Biochemist: What is the target, and where is the site?

Structural biologist: It is an MmcQ/YjbR family DNA-binding protein from Bacteroidota, possibly a single domain. The site spans helix, strand and loop surfaces.

Biochemist: The target sequence is: MAGLTIIEAETCFSKNDLVINHSTILSLFLNLYQMDIETFRDYCLSLPGTTEGMKWDHLCFMIEEKIFVILAIDDGNRFSTKCSPEEFDELTARDGIKQAYHLAKRQWVQIENLDVLNDIELKKRVATSRALVLSKLPKKIQAKYV

The starting antibody Fv is: VH: QVQLQESGPGLVKPSETLSLTCTVSGFSSSYYSDHWVRQAPGKGLEWLGVIYDDGRTRYNTPFTSRLTISVDTSKNQFSLKLSSVTAADTAVYYCARRDEDGSMHWGQGTLVTVSS VL: EIVLTQSPDFQSVTPKEKVTITCRASQSIILTLHWYQQKPDQSPKLLIKHASELESGIPSRFSGSGSGTDFTLTINSLEAEDAATYYCQQRFSGRKTFGQGTKLEIK

Folding the sequences together gives this model.
Amino acid sequence: MAGLTIIEAETCFSKNDLVINHSTILSLFLNLYQMDIETFRDYCLSLPGTTEGMKWDHLCFMIEEKIFVILAIDDGNRFSTKCSPEEFDELTARDGIKQAYHLAKRQWVQIENLDVLNDIELKKRVATSRALVLSKLPKKIQAKYV
Amino acid sequence: QVQLQESGPGLVKPSETLSLTCTVSGFSSSYYSDHWVRQAPGKGLEWLGVIYDDGRTRYNTPFTSRLTISVDTSKNQFSLKLSSVTAADTAVYYCARRDEDGSMHWGQGTLVTVSS
Amino acid sequence: EIVLTQSPDFQSVTPKEKVTITCRASQSIILTLHWYQQKPDQSPKLLIKHASELESGIPSRFSGSGSGTDFTLTINSLEAEDAATYYCQQRFSGRKTFGQGTKLEIK
């Protein structure tokens, strides 16, 4: 109850205050927890076997020389990840997510910037993309990362 | 061989629009971005703006109200228009293309003088 | 705006000596730092891309290093044709910028 108590003590909650203050507090929390580019880079590199390099003047993250994240630093930190065909339609229905330009149709999505997804969703997209790329490699290579 | 060639008037009157075209040849990749850079006499390089291969543009802050970069893909050309010029816009103007490896291919440059 | 500050502004050097030019960025640009050579009345020529990648056709006496905010261009054994002005450029933001330039002359 400490976290809720802090909010209630500062805002003097009522049902109307909670609705108004909840929206304001939620907006403040989202701003406080947004991912920056260095944190995003650190997360990608934390995944075992990940290397980074520049391709197309974009910062790319790779596993076994295969790209699983493309970060367009010079274009508002727009980034691309691989997705399954099953999740493509759901992902691209969301604001800020569409088919990745120049990449395989229905297999790559482009996310407008680092603020479109919260940290949990963003990390899940990165990890899923790496897993999908790994799944296409020979079983001997995949075994290196179990 | 990738080649870029600037073309356009070398003399422009104050308050008028500076207009240049860059013709690109010998380039086969579909991934690139097209840039304009200028250099005032005796000064350093100044980046003006870019047009990406998907048609999006970005301009250097001082030029956002005066600069337009456009493409004509059927002619392998991209263009610069800079409105309301003054003597401060006198410079050598370079076009350049960034390829998928991050290399820059430069034109030879063209001097544009803004004078009455 | 990302400001790039080069050092020195000017250097007079003897052939065969090692030359070091630095570029400091006003904020982290990760690896998005590129080095150009420009001789009088010529267009810029890319030497080093992405901080340390040697451009095709550039002699191996040129090298680049650094990441984040501090970058270095090194010419290990200067040759007469290396007399030029050198610029760093960042491509980190959508708005590119150049350093002010470093002029090298031969003694």

Numbering is sequential along each chain. HC and LC mark heavy- and light-chain residues, and unprefixed residues are the target's. What is the evidence?

Structural biologist: Structures and outcomes alike are inferred from computed models of the interface, not measured.

Biochemist: What do LC I30E and LC H50I do?

Structural biologist: The starting Fv has no reliable placement on the target, so its contacts are unknown. Predicted affinity decreases. The mutant's placement is also uncertain, leaving no structural explanation, and the start remains our reference, the best design so far.

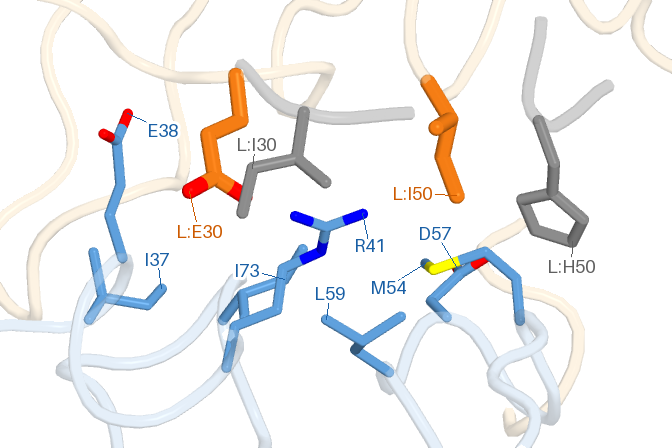
LC I30E and LC H50I near target R41 and M54, with old side chains gray, new ones orange and target residues blue. These views use one predicted model apiece and draw its polar contacts as dashes; the text follows the consensus of the predictions, so the two can differ.

Biochemist: And HC D54F with HC R58Q?

Structural biologist: Again the old contacts are unknown. This is a poorer predicted binder, with no dependable model to say why, so the reference stays.

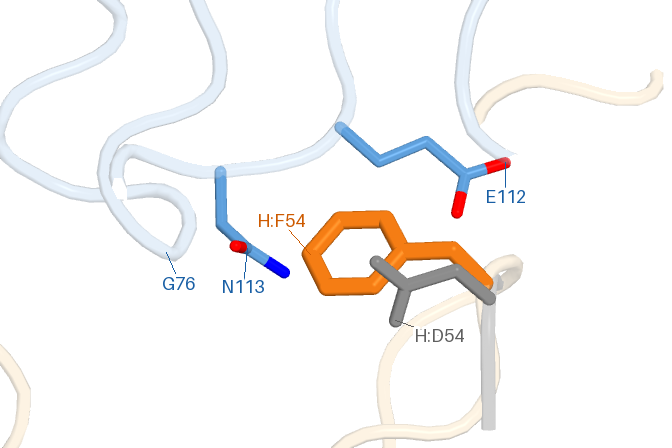
HC D54F near target G76 and E112, with the old binder laid onto the new pose.

Biochemist: What about HC R58Y with HC R98L?

Structural biologist: Neither arginine has contacts we can assign. The modelled interface improves greatly, making this the reference. HC Y58 lies against D75 and hydrogen-bonds to it, while HC L98, in CDR-H3, rests on D57. Engaging both loops may settle the Fv, though neither substitution can be credited alone.

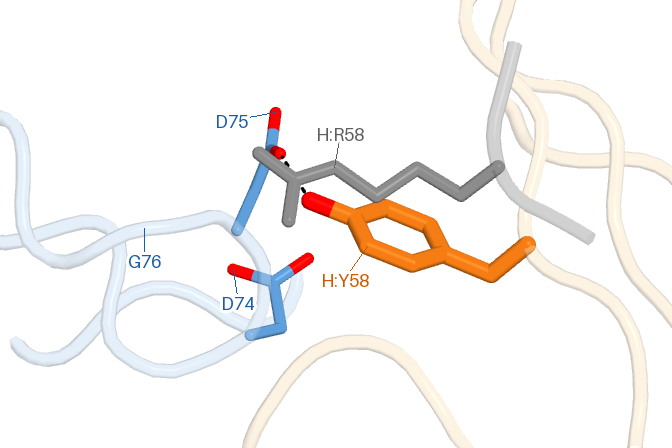
HC R58Y beside target D74, D75 and G76.

Biochemist: How do HC D54S and LC T32M fare?

Structural biologist: HC D54 touches Y101, and LC T32 touches I73. Predicted affinity increases, and both substitutions carry forward. HC S54 keeps its contact, while LC M32 spans I73 and M54, plausibly covering more hydrophobic surface. LC F92 also gains a backbone hydrogen bond to D74, and HC R56 no longer sits near the like-charged R78.

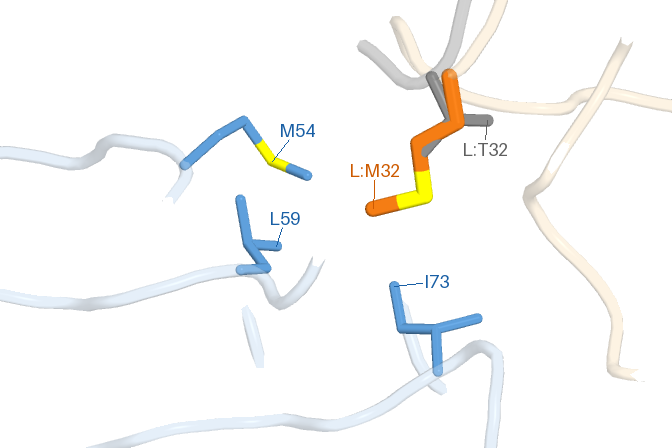
LC T32M beside target M54, L59 and I73.

Biochemist: What happens with HC Y52F and HC Y58R?

Structural biologist: In CDR-H2, HC Y52 hydrogen-bonds to the side chain and backbone of D74, and HC Y58 to D75 and the G76 backbone. The pair is predicted to be very damaging and is dropped. HC R58 forms a salt bridge with D75, but HC F52 only grazes the loop. Losing the hydroxyl that holds D74 is a likely cost.

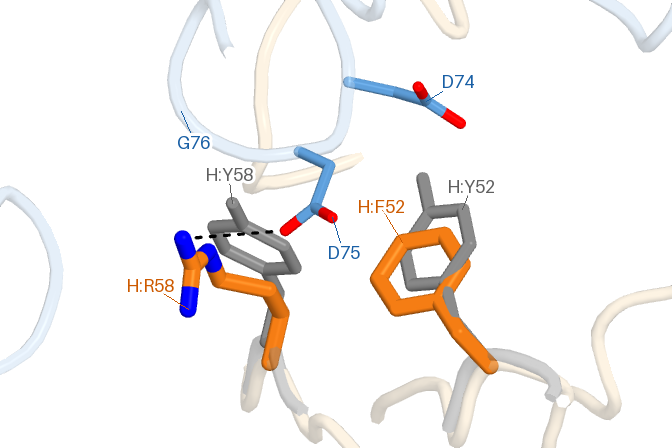
HC Y52F and HC Y58R near target D74 and D75, with the old binder laid onto the new pose.

Biochemist: And HC Y52H with HC E100F?

Structural biologist: HC Y52 holds D74, while HC E100 forms a salt bridge with K55 and a backbone hydrogen bond with W56. The modelled interface deteriorates sharply, so the reference stands. HC H52 loses the bonds to D74. HC F100 keeps the backbone bond and leans on W56, but K55 loses its salt bridges to both HC E100 and HC D101. Either polar loss could be responsible.

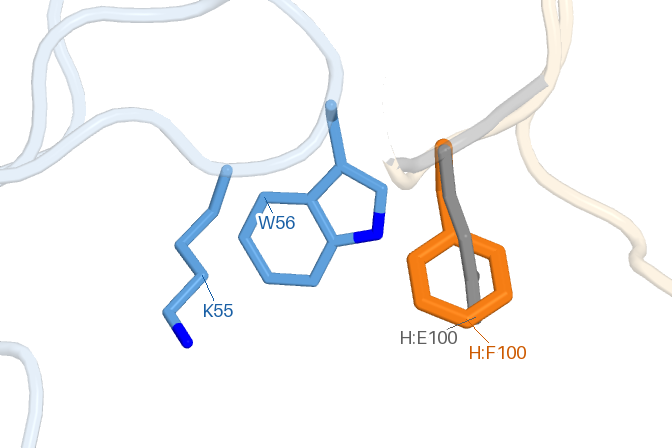
HC E100F beside target K55 and W56.

Biochemist: What of HC R56H with HC E100L?

Structural biologist: HC R56 pairs with D75 and E112, and HC E100 with K55. Predicted affinity decreases steeply, and neither is kept. HC H56 replaces its salt bridges with hydrogen bonds, HC L100 lies against W56, and K55 again loses both acidic partners. Weaker charge pairing is the probable cause.

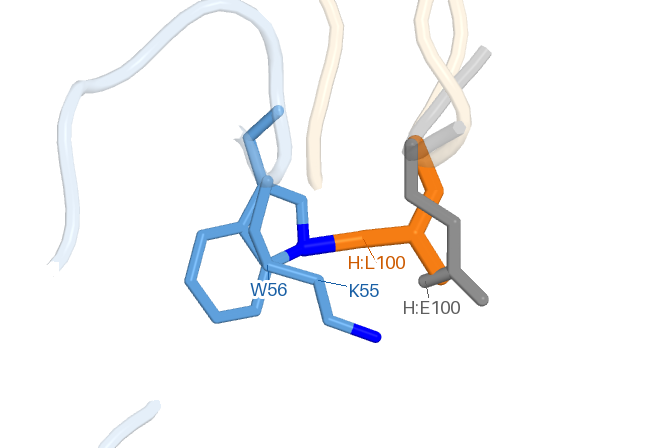
HC E100L beside target K55 and W56.

Biochemist: How about HC Y58N with LC L31F?

Structural biologist: HC Y58 bonds to D75 and G76, whereas LC L31 has no consistent partner. This is a better predicted binder and becomes the reference. LC F31 settles against E52, M54 and L59, and LC K96 gains a salt bridge to D74. HC N58 merely brushes D74, so the new aromatic packing and charge pair may outweigh the lost hydrogen bonds.

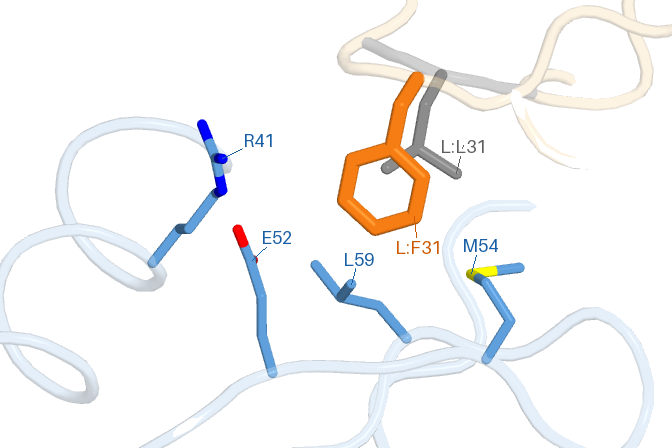
LC L31F beside target E52, M54 and L59.

Biochemist: What do LC I30K and LC F31D do?

Structural biologist: In CDR-L1, LC I30 rests on R41, and LC F31 covers E52, M54 and L59. The change is predicted to be severely harmful and is discarded. The Fv can no longer be placed reliably. Presumably it loses hydrophobic packing while bringing like charges toward R41 and E52.

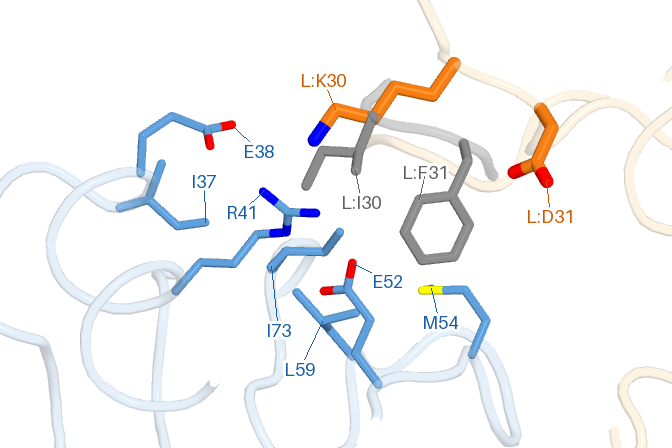
LC I30K and LC F31D near target R41, E52, M54 and L59.

Biochemist: And HC S54F with LC K96R?

Structural biologist: HC S54 touches Y101, and LC K96 pairs with D74. These are predicted to be tolerated, with essentially no change, so the reference stays. Both contacts persist, suggesting that a ring fits beside Y101 and either positive side chain can serve D74.

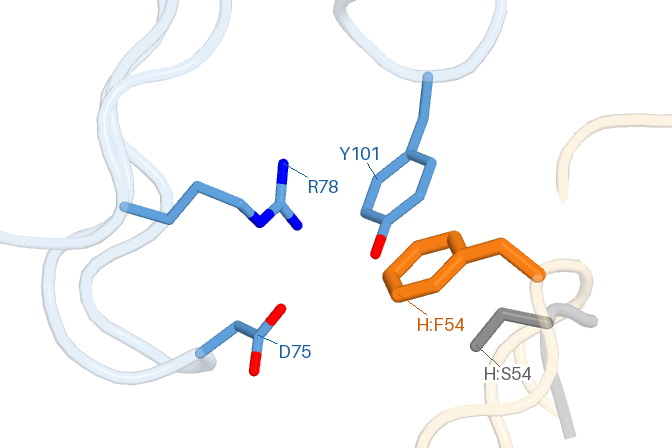
HC S54F near target D75, R78 and Y101.

Biochemist: What about LC F92R with LC K96L?

Structural biologist: In CDR-L3, LC F92 sits against I37 and I73, and LC K96 pairs with D74. This much poorer predicted binder is set aside. LC R92 gains a backbone bond to D74 but leaves I73, LC L96 finds no lasting contact, and HC Y52 loses its D74 hydrogen bond. Stripping partners from that carboxylate probably hurts, as may placing charge on hydrophobic surface.

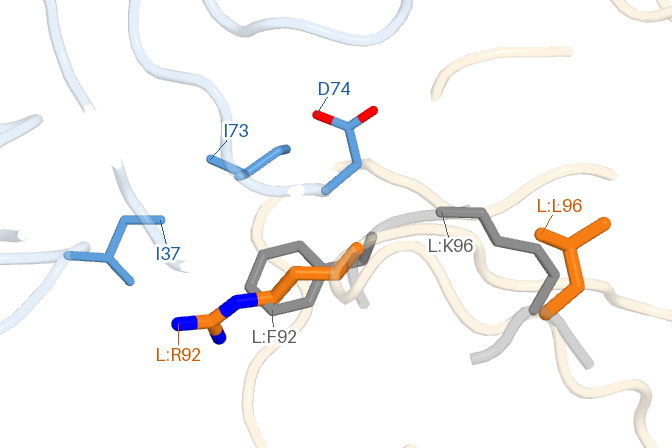
LC F92R and LC K96L near target I37, I73 and D74.

Biochemist: How do HC Y31I and HC E100M compare?

Structural biologist: HC Y31 contacts W56 and H102, and HC E100 engages K55 and W56. Predicted affinity decreases greatly, leaving the reference unchanged. HC I31 keeps both neighbours, but HC M100 retains only W56, and the HC D101 salt bridge also disappears. That points toward lost pairing with K55, without isolating it.

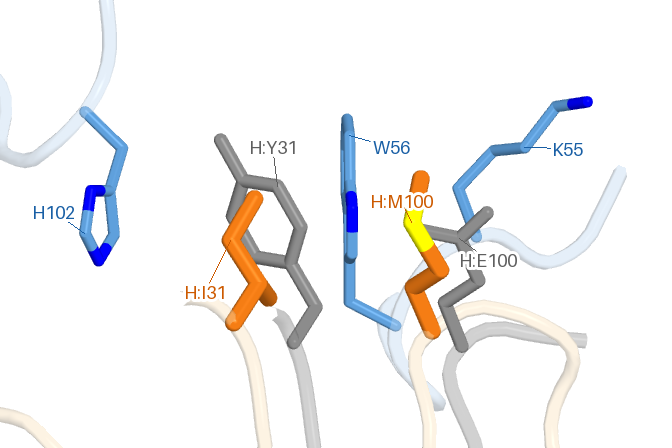
HC Y31I and HC E100M near target K55, W56 and H102.

Biochemist: And LC R91K with LC F92W?

Structural biologist: LC R91 lies along D57 in a salt bridge, and LC F92 touches I37 and I73. The modelled interface deteriorates badly, so neither carries forward. LC K91 keeps the bridge with less packing, and LC W92 additionally reaches E38. Yet both heavy-chain salt bridges to K55 vanish, so these conservative substitutions may act indirectly.

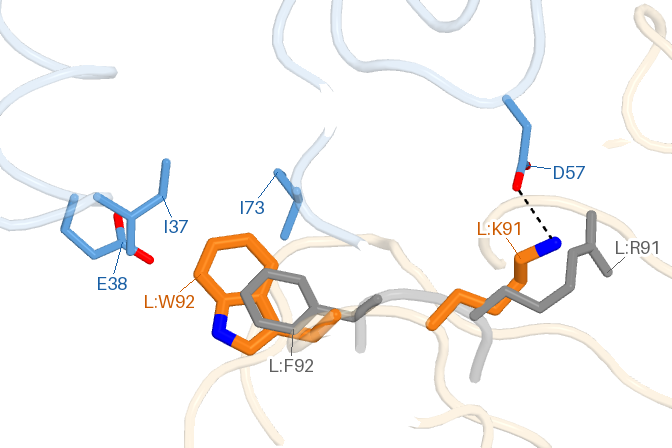
LC R91K and LC F92W near target I37, E38, D57 and I73.

Biochemist: What happens with HC E100D and LC H50M?

Structural biologist: HC E100 pairs with K55, and LC H50 touches M54. The combination is predicted to be harmful, and the reference holds. LC M50 still meets M54, while HC D100 keeps W56 but loses K55. Aspartate has the same charge but may be too short.

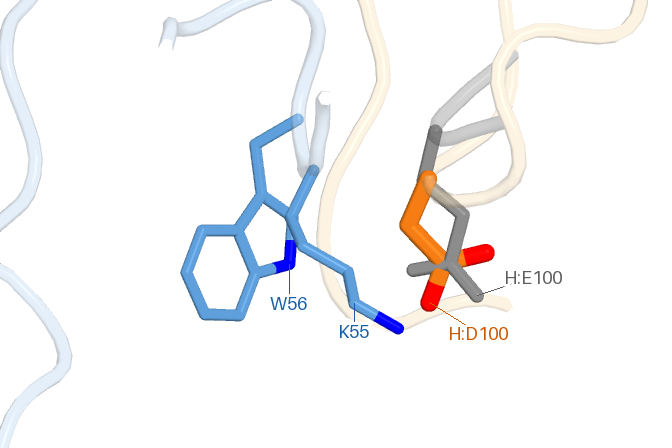
HC E100D beside target K55 and W56.

Biochemist: What of HC S54Y with LC I30E?

Structural biologist: HC S54 meets Y101, and LC I30 meets R41. Predicted affinity decreases sharply, and the mutant is not kept. HC Y54 adds contacts with H58, D75 and R78, but LC E30 has no stable partner, the Fv shifts, and HC E100 loses K55. Since phenylalanine is tolerated at HC 54, bulk alone seems an unlikely cause. The added hydroxyl or the glutamate may drive the shift.

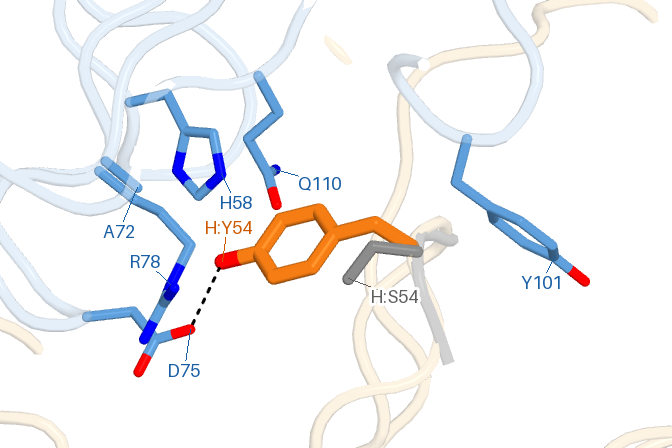
HC S54Y near target H58, D75, R78 and Y101, with the old binder laid onto the new pose.

Biochemist: Which design ranks highest overall?

Structural biologist: The one carrying HC D54S, HC R58N, HC R98L, LC L31F and LC T32M. It is a far better predicted binder than the start, with a confidently modelled interface.

Its sequence is: VH: QVQLQESGPGLVKPSETLSLTCTVSGFSSSYYSDHWVRQAPGKGLEWLGVIYDSGRTNYNTPFTSRLTISVDTSKNQFSLKLSSVTAADTAVYYCARLDEDGSMHWGQGTLVTVSS VL: EIVLTQSPDFQSVTPKEKVTITCRASQSIIFMLHWYQQKPDQSPKLLIKHASELESGIPSRFSGSGSGTDFTLTINSLEAEDAATYYCQQRFSGRKTFGQGTKLEIK

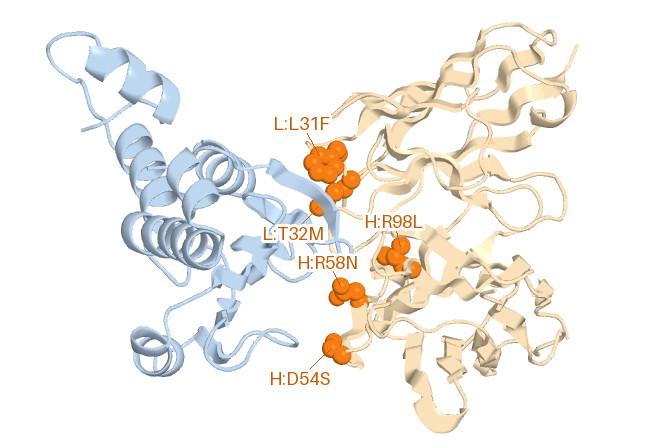
The whole final complex, with the target pale blue, the binder pale orange and side chains that differ from the start as orange spheres.

Biochemist: So what does this target want from a binder?

Structural biologist: The predictions favor hydrophobic packing combined with matched charges, though paired substitutions leave individual roles inferred. LC F31, LC M32 and LC F92 cover the nonpolar surface of M54, L59, I73 and I37. LC I30 rests on R41, HC L98 on D57, and HC Y31 on W56 and H102.

For K55, they favor acidic partners, HC D101 and a full-length glutamate at HC 100. The target's aspartates take positive partners: LC R91 for D57, HC R56 for D75, and lysine or arginine at LC 96 for D74, which also accepts the HC Y52 hydroxyl. HC 54 allows serine or phenylalanine.

They argue against charges at LC 30 and LC 31, removing the partners of D74, and substitutions that gain local contacts at the expense of the K55 salt bridges.